A binder for this site has to cover a nonpolar patch of alanine, leucine, isoleucine, phenylalanine and methionine while accommodating the charged side chains around it. The mostly helical site belongs to the Tetracyclin repressor-like C-terminal group 31 domain-containing protein of Mycolicibacterium. Every structure and binding verdict here comes from computation rather than experiment.

Target sequence: MRYDAEAFTEAFKDAPNSTGTAIARTLAGQILAIREEPQRSRTRARLELTMSARRDTGIASEFQQMADSYRALAERLVVAIQTGNGAPVDRALCDEQTSVLLAYLGGLVFGFANDSPDSMSRDDIARQIRAVILGVAAERGPGHTPSSDSSGVRAK

Starting minibinder, 64 residues: MVEILAKQAKKEIKNKDNLFDALALIYMIYYEGPESREIAKELLRYFSEVYPNFSPERLLKLFE

Predicted starting complex, target first:
């Protein structure tokens, strides 16, 4: 009956040997589980409490500590996708990718907990997780990427 | 079943693993029905014994 960070951590236990695709598919399955009870009701409760806690500085501080641990896990997925099997990490890109990924995952979590079920499959979600991460890289630095399909400088 | 959720909530409170997850279970119990509301209030009191910075009344206001 339990869901928690342990399942998310399980997705990363062999990160050096796991592809970013495999990790993303495991995370996608955990997100899909939110459509089912008891995860749906528990996720709704967490969302309600997060909003209510904004008025209580002490409680908000405790929730921030948990949010920090989730960010650390999301960063590991980003690194796995960015680098493959041990390539060097671009830290600034990683930070941006992680922030965008967390915003995207928050939207998915909210949608599956509160809205009518849609037809999104596990593979759809896994592909979208990868697309969000890779898309940030593609938009951010044509000059940083050794791709010949773009050479412009971005002013944003 | 409320009894299963309450047992799990006590376990998570005792373990101090995740404040947020335990409160979410108590929230679920609180809204299962009128009869489970007192069970949720008892769990908030227990929560406050383990996490003394949070009074049961303060926590109950979060459920509003």
């Amino acid at each position: 009956m339990r869901y928690d960070a342990e399942a998310f951590t399980e997705a990363f236990k062999d990160a050096p040997n796991s592809t970013g695709t495999a990790i993303a598919r495991t995370l996608a399955g955990q997100i899909l589980a939110i459509r089912e009870e008891p995860q749906r009701s528990r996720t709704r409760a967490r969302l309600e409490l997060t909003m209510s806690a904004r008025r209580d500085t002490g409680i908000a501080s405790e929730f921030q500590q948990m949010a920090d641990s989730y960010r650390a896990l999301a960063e590991r997925l980003v690194v796995a996708i960015q680098t493959g099997n041990g390539a060097p990490v671009d830290r600034a890109l990683c930070d941006e990718q992680t922030s965008v990924l967390l915003a995207y995952l928050g939207g998915l979590v909210f949608g599956f907990a509160n809205d009518s079920p849609d037809s999104m499959s596990r593979d759809d979600i896994a592909r979208q997780i990868r697309a969000v991460i890779l898309g940030v890289a593609a938009e951010r630095g044509p000059g940083h990427t050794p791709s010949s399909d773009s050479s412009g400088v971005r002013a944003k | 079943m409320v009894e299963i959720l309450a047992k799990q909530a006590k376990k998570e409170i005792k373990n101090k693993d995740n404040l947020f997850d335990a409160l979410a279970l108590i929230y679920m119990i609180y809204y299962e029905g009128p009869e489970s509301r007192e069970i949720a209030k008892e769990l908030l009191r227990y929560f406050s014994e383990v996490y003394p910075n949070f009074s049961p009344e303060r926590l109950l206001k979060l459920f509003e």

At the start, the binder's helix 2 lies along target R42, A45, L49 and F63, while its helix 4 reaches target S52, D56 and I59. Below, residues belong to the binder unless marked as the target's. Each variant is built from and compared with the working design, the best one so far.

## Variant 1

Q: Is the L5W, L19M, F54V variant an improvement over the starting design?

A: No, it is predicted to be on par, and is not kept. In a loop, V54 retains target I59 but gives up target E62, which M19 on helix 2 picks up. W5 only grazes target P38. The gains and losses may cancel.

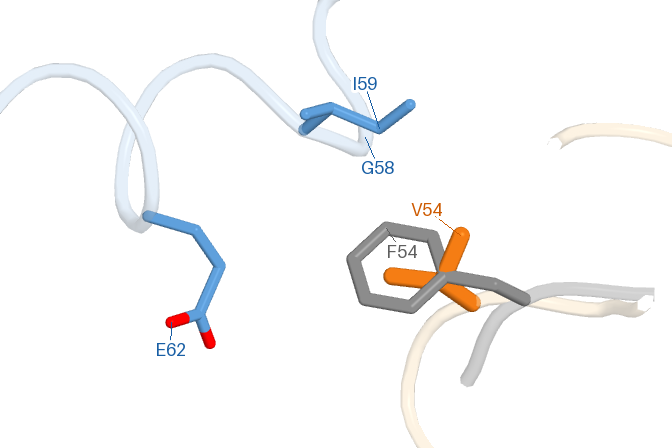
F54V, with the old side chain gray, the new one orange, and target G58, I59 and E62 blue. Dashes in these pictures mark polar contacts in a single prediction; only those that persist from model to model count as bonds in the text.

## Variant 2

Q: What do D17E, D21L and L62A do to affinity?

A: They sharply lower predicted affinity. No reliable complex emerges, so only the old contacts offer clues. Loop residue D17 is peripheral, but D21 pairs with target R46, and L62 rests on target S52, A53 and I59. Alanine probably leaves that patch underfilled.

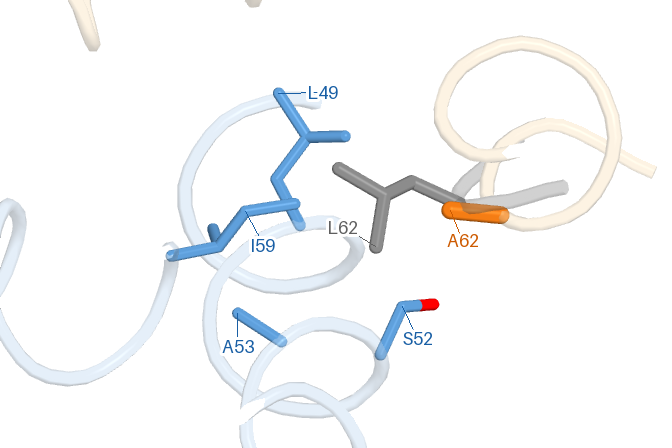
L62A, overlaid on the earlier pose, with target S52, A53 and I59.

## Variant 3

Q: Should I expect D21F, A24S and F63L to leave binding intact, or change it?

A: Expect a large change for the worse. The binder can no longer be placed with confidence. D21 loses its charge, serine brings a hydroxyl where A24 meets target A45 and R46, and leucine replaces the ring against target L49. Any of these could contribute.

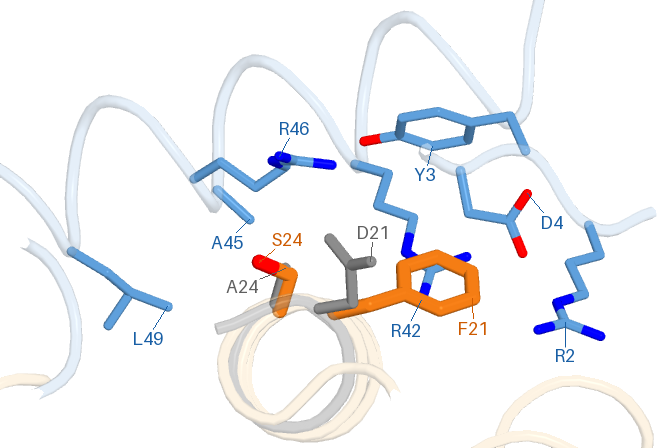
D21F and A24S, overlaid on the earlier pose, with target R42, A45 and R46.

## Variant 4

Q: What do M28L and Y31K do to the strength of the complex?

A: They strengthen it in the prediction, and both join the working design. On helix 2, L28 keeps methionine's contacts with target S41 and R42 and adds target A45. Y31 has no stable partner, whereas K31 forms a salt bridge with target E48. Together these apparently outweigh looser packing at A24 and the loss of E12's bridge to target R42.

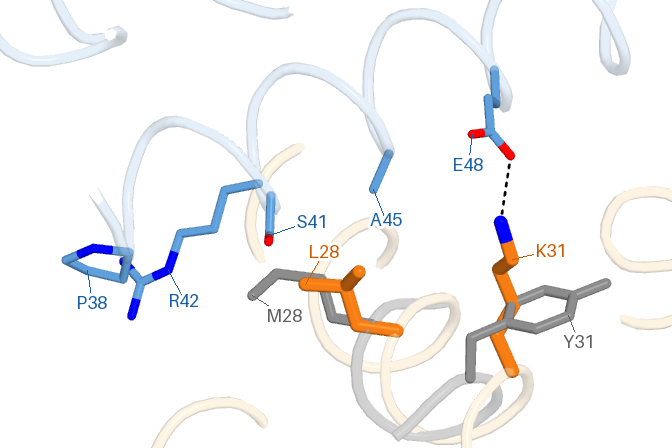
M28L and Y31K with target S41, R42, A45 and E48.

## Variant 5

Q: Do L23K, R58K and L62R compromise recognition of the target?

A: Yes, predicted recognition suffers badly, leaving no trustworthy binding arrangement. R58K preserves the charge facing target D56, but the other mutations put charges where leucines cover target F63 and I59. Burying those charges is probably costly.

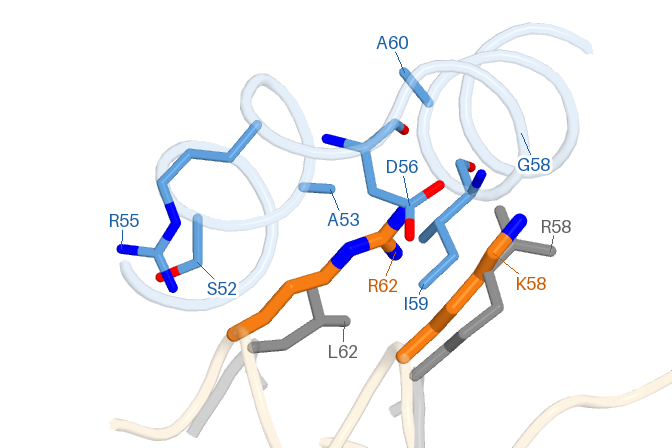
L62R and R58K, overlaid on the earlier pose, with target S52, A53, D56 and I59.

## Variant 6

Q: Is the A24Y, F54K, K61Q variant an improvement over the working design?

A: No, its computed binding is about the same, so it is set aside. Y24 presses on target A45, R46 and L49, which alanine only brushes, and K54 pairs with target E62. Perhaps offsetting this, the binder shifts, D21 loses its bridge to target R46, and position 61 loses its backbone hydrogen bond to target R55.

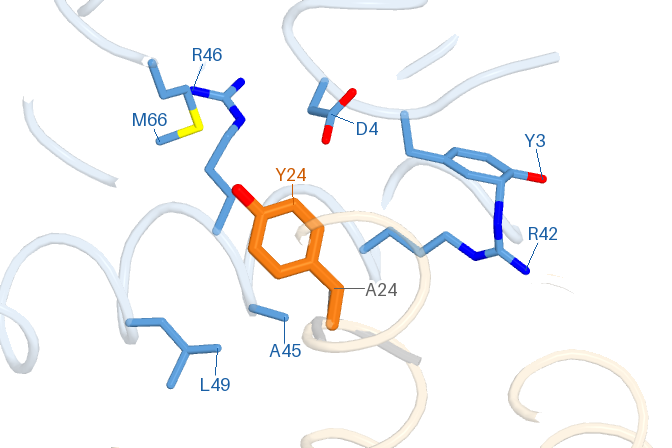
A24Y with target A45, R46 and L49.

## Variant 7

Q: Can you tell me what N18K, F20A and A24V do to affinity?

A: They raise predicted affinity, and all are carried forward. K18 turns a glancing loop contact into a salt bridge with target E6. Trimming F20 gives up target R46 and T50, keeps target F63 and M66, and adds target E62. V24 settles against target A45, R46 and F63. Redistributing bulk may let helix 2 seat better, although the shifted binder loses D21's salt bridge.

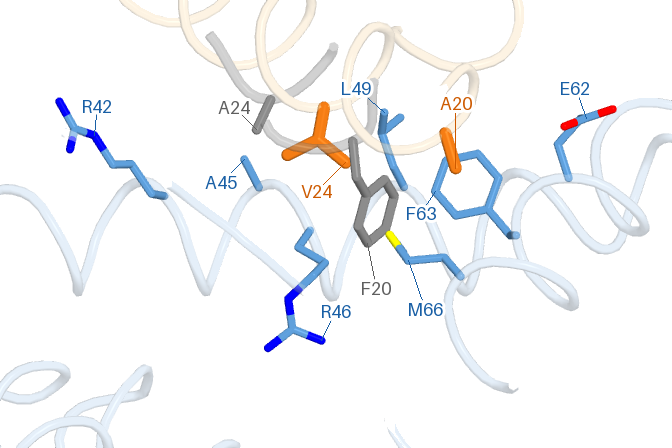
F20A and A24V with target A45, R46, E62, F63 and M66.

## Variant 8

Q: Should I expect binding to stay intact with K18E, L23V and L28P, or to change?

A: Expect it to become much worse. Reversing the charge at position 18 breaks the bridge to target E6, and K31 loses target E48. V23 still meets target F63, and P28 still meets target S41, but proline lacks a backbone NH and may distort helix 2.

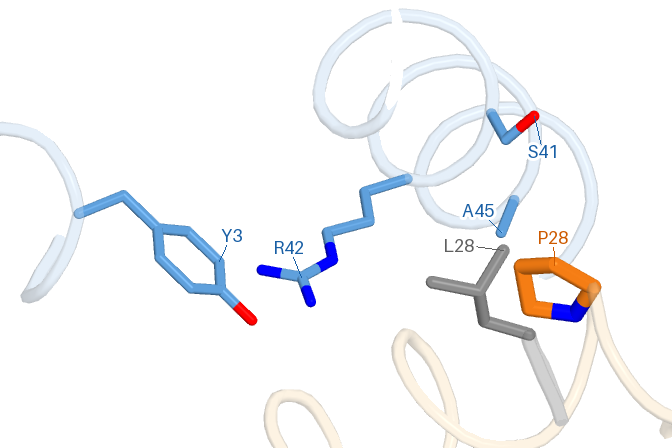
L28P with target S41, R42 and A45.

## Variant 9

Q: What do V24Q, K31V and L59M do to the strength of the complex?

A: They greatly weaken the modelled complex, whose geometry becomes uncertain. Glutamine brings a polar amide to V24's place beside target A45 and F63, and valine cannot replace K31's bridge to target E48. Both seem likelier causes than the conservative L59M beside target I59.

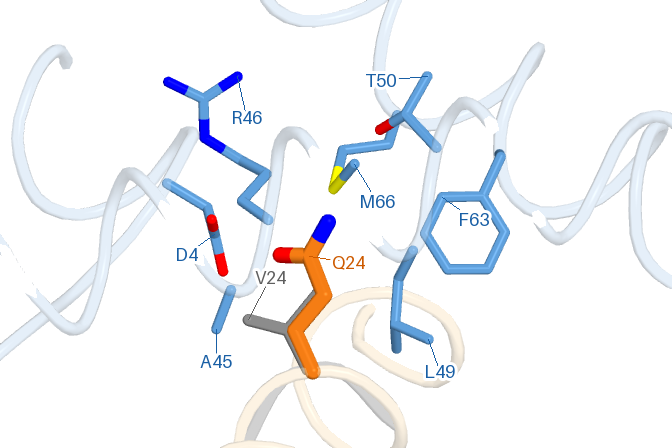
V24Q, overlaid on the earlier pose, with target A45, R46 and F63.

## Variant 10

Q: Do L19H, V24K and L25V compromise recognition of the target?

A: Yes, severely, according to the prediction, which yields no dependable new contacts. In the working design, L19 leans on target E62 and L25 skims target Y3. The main suspect is V24K, which would place a positive charge between target F63 and the already positive target R46.

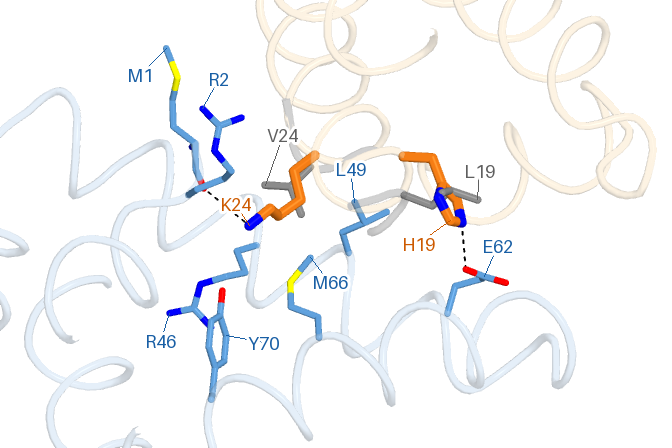
V24K and L19H with target R46, L49, E62 and M66.

## Variant 11

Q: Is the A6V, L25T, S55T variant an improvement over the working design?

A: Yes, it is a predicted improvement and becomes the working design. Threonine's hydroxyl offers chemistry that the barely engaged L25 lacks, and T25 hydrogen-bonds to target R42. E12, the D21 backbone and V24 also engage that arginine. Positions 6 and 55 have no lasting target contact before or after, though indirect contributions remain possible.

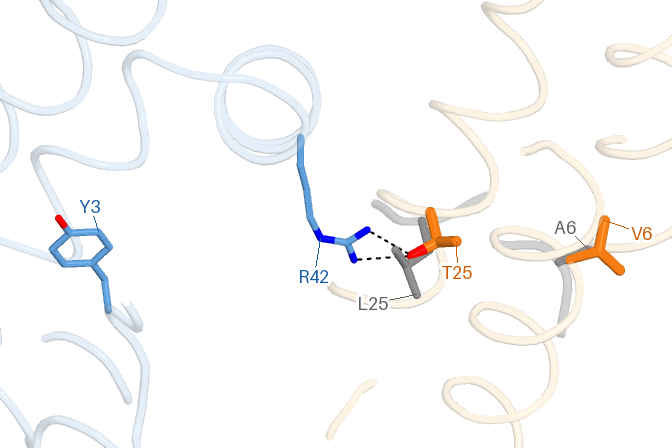
L25T and A6V with target Y3 and R42.

## Variant 12

Q: What do V24L, Y27K and K61Y do to affinity?

A: They lower computed affinity by a wide margin. L24 trades target F63 for target L49, K27 replaces a hydrogen bond to target E48 with a salt bridge, and Y61 touches target R55 without the former backbone bond. The binder shifts, and E12, D21 and T25 all lose their bonds to target R42, plausibly the main cost.

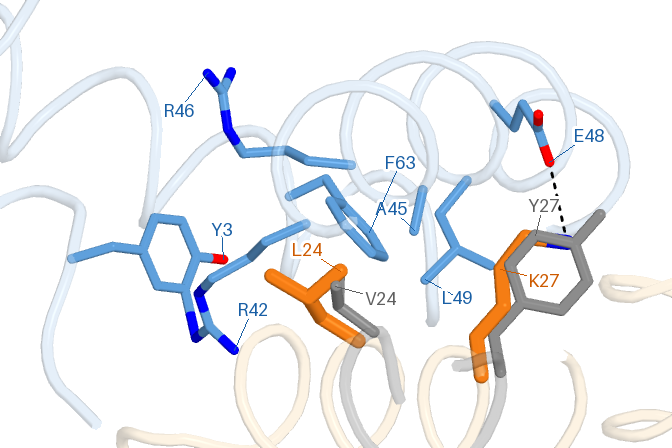
V24L and Y27K with target R42, E48, L49 and F63.

## Variant 13

Q: Should I expect A20K and L62N to leave binding intact, or change it?

A: Expect a change for the worse. K20 keeps alanine's partners, while N62 gains a hydrogen bond to target D56 but packs less against target S52. L23 and V24 lose some packing, and K31 loses its bridge. Polar groups probably suit these largely nonpolar spots poorly.

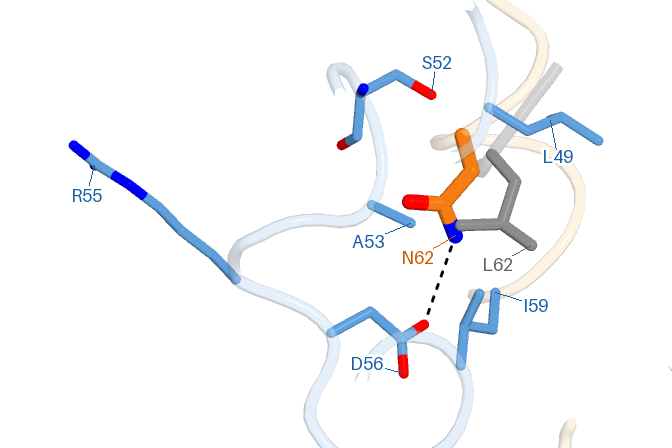
L62N with target S52, A53, D56 and I59.

## Variant 14

Q: What do V24R, T25V and E64D do to the strength of the complex?

A: They are predicted to weaken it greatly, and no convincing placement is found. Arginine at position 24 may crowd and repel target R42 and R46, while V25 lacks threonine's hydroxyl for bonding to target R42. The terminal E64 hardly reaches target R55, so it probably matters less.

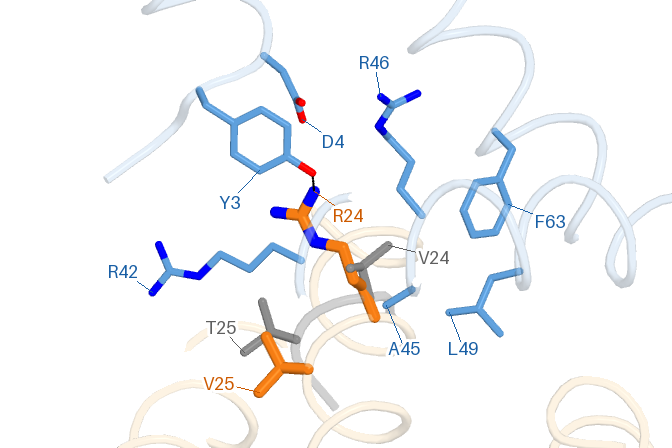
V24R and T25V with target R42, A45, R46 and F63.

## Variant 15

Q: Do A20K, L23F and K31R compromise recognition of the target?

A: Yes, modelled recognition declines. K20 leaves target E62 and bridges to target D68, F23 adds target L49, and R31 preserves the bridge to target E48. The binder shifts, separating V24 from target A45 and L28 from target S41. These mixed changes do not clearly explain the decline.

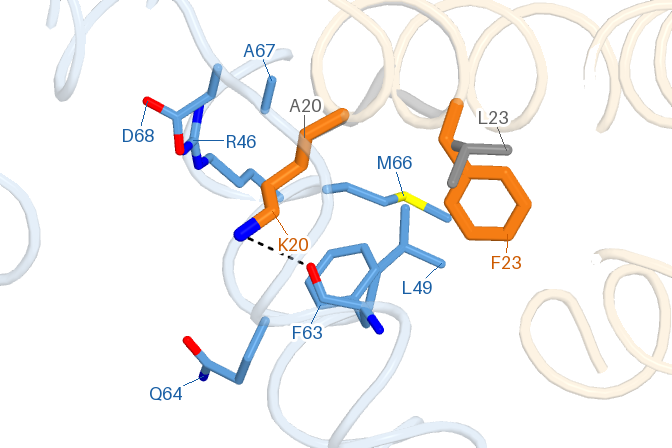
A20K and L23F, with the old binder overlaid on the new pose, beside target L49, F63, M66 and D68.

## Variant 16

Q: Is the L62V, F63I variant an improvement over the working design?

A: No, the prediction puts it on par, and it is not adopted. On helix 4, V62 retains leucine's contacts with target S52, A53 and I59, and I63 still covers target L49. Other branched nonpolar side chains apparently suffice here.

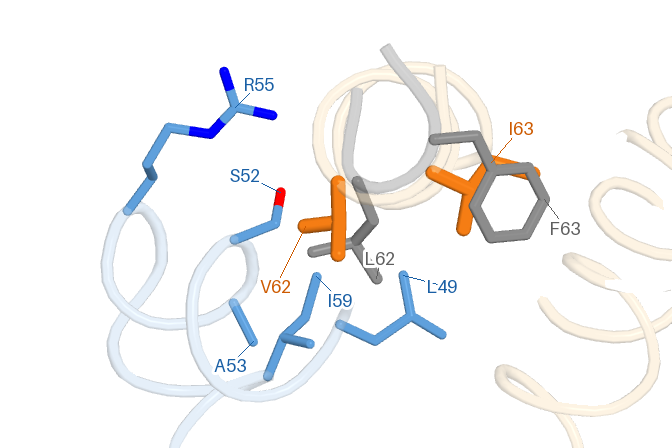
L62V and F63I with target L49, S52, A53 and I59.

## What this target wants

The best design overall is variant 11, predicted to bind far better than the start. It carries A6V, N18K, F20A, A24V, L25T, M28L, Y31K and S55T.

Final sequence: MVEILVKQAKKEIKNKDKLADALVTIYLIYKEGPESREIAKELLRYFSEVYPNFTPERLLKLFE

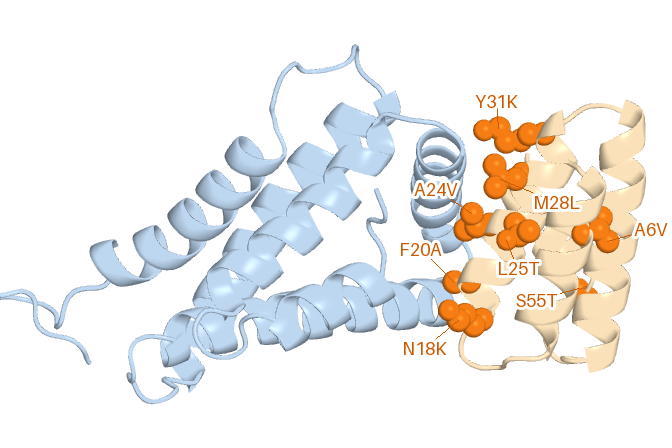
The final complex, with the target pale blue, the binder pale orange, and side chains that differ from the start as orange spheres.

The predictions favor a nonpolar face on helix 2, with small A20, compact V24, L23, Y27 and L28 covering target A45, L49, F63 and M66. Helix 4 supplies a second patch, where leucine or valine at position 62 and phenylalanine or isoleucine at position 63 serve about equally in the pairs tried.

Around these patches, they favor matched polar partners: E12, the D21 backbone and T25 for target R42, Y27 and K31 for target E48, and R58 for target D56.

They disfavor polar or charged residues at positions 24 and 62, alanine at 62, lysine at 20 and proline within helix 2. Size alone does not explain position 24, since tyrosine appears in a neutral variant and leucine in a much poorer one. Because mutations always come in groups, each preference is an inference. An added salt bridge is no guarantee of better predicted binding when existing contacts are lost with it.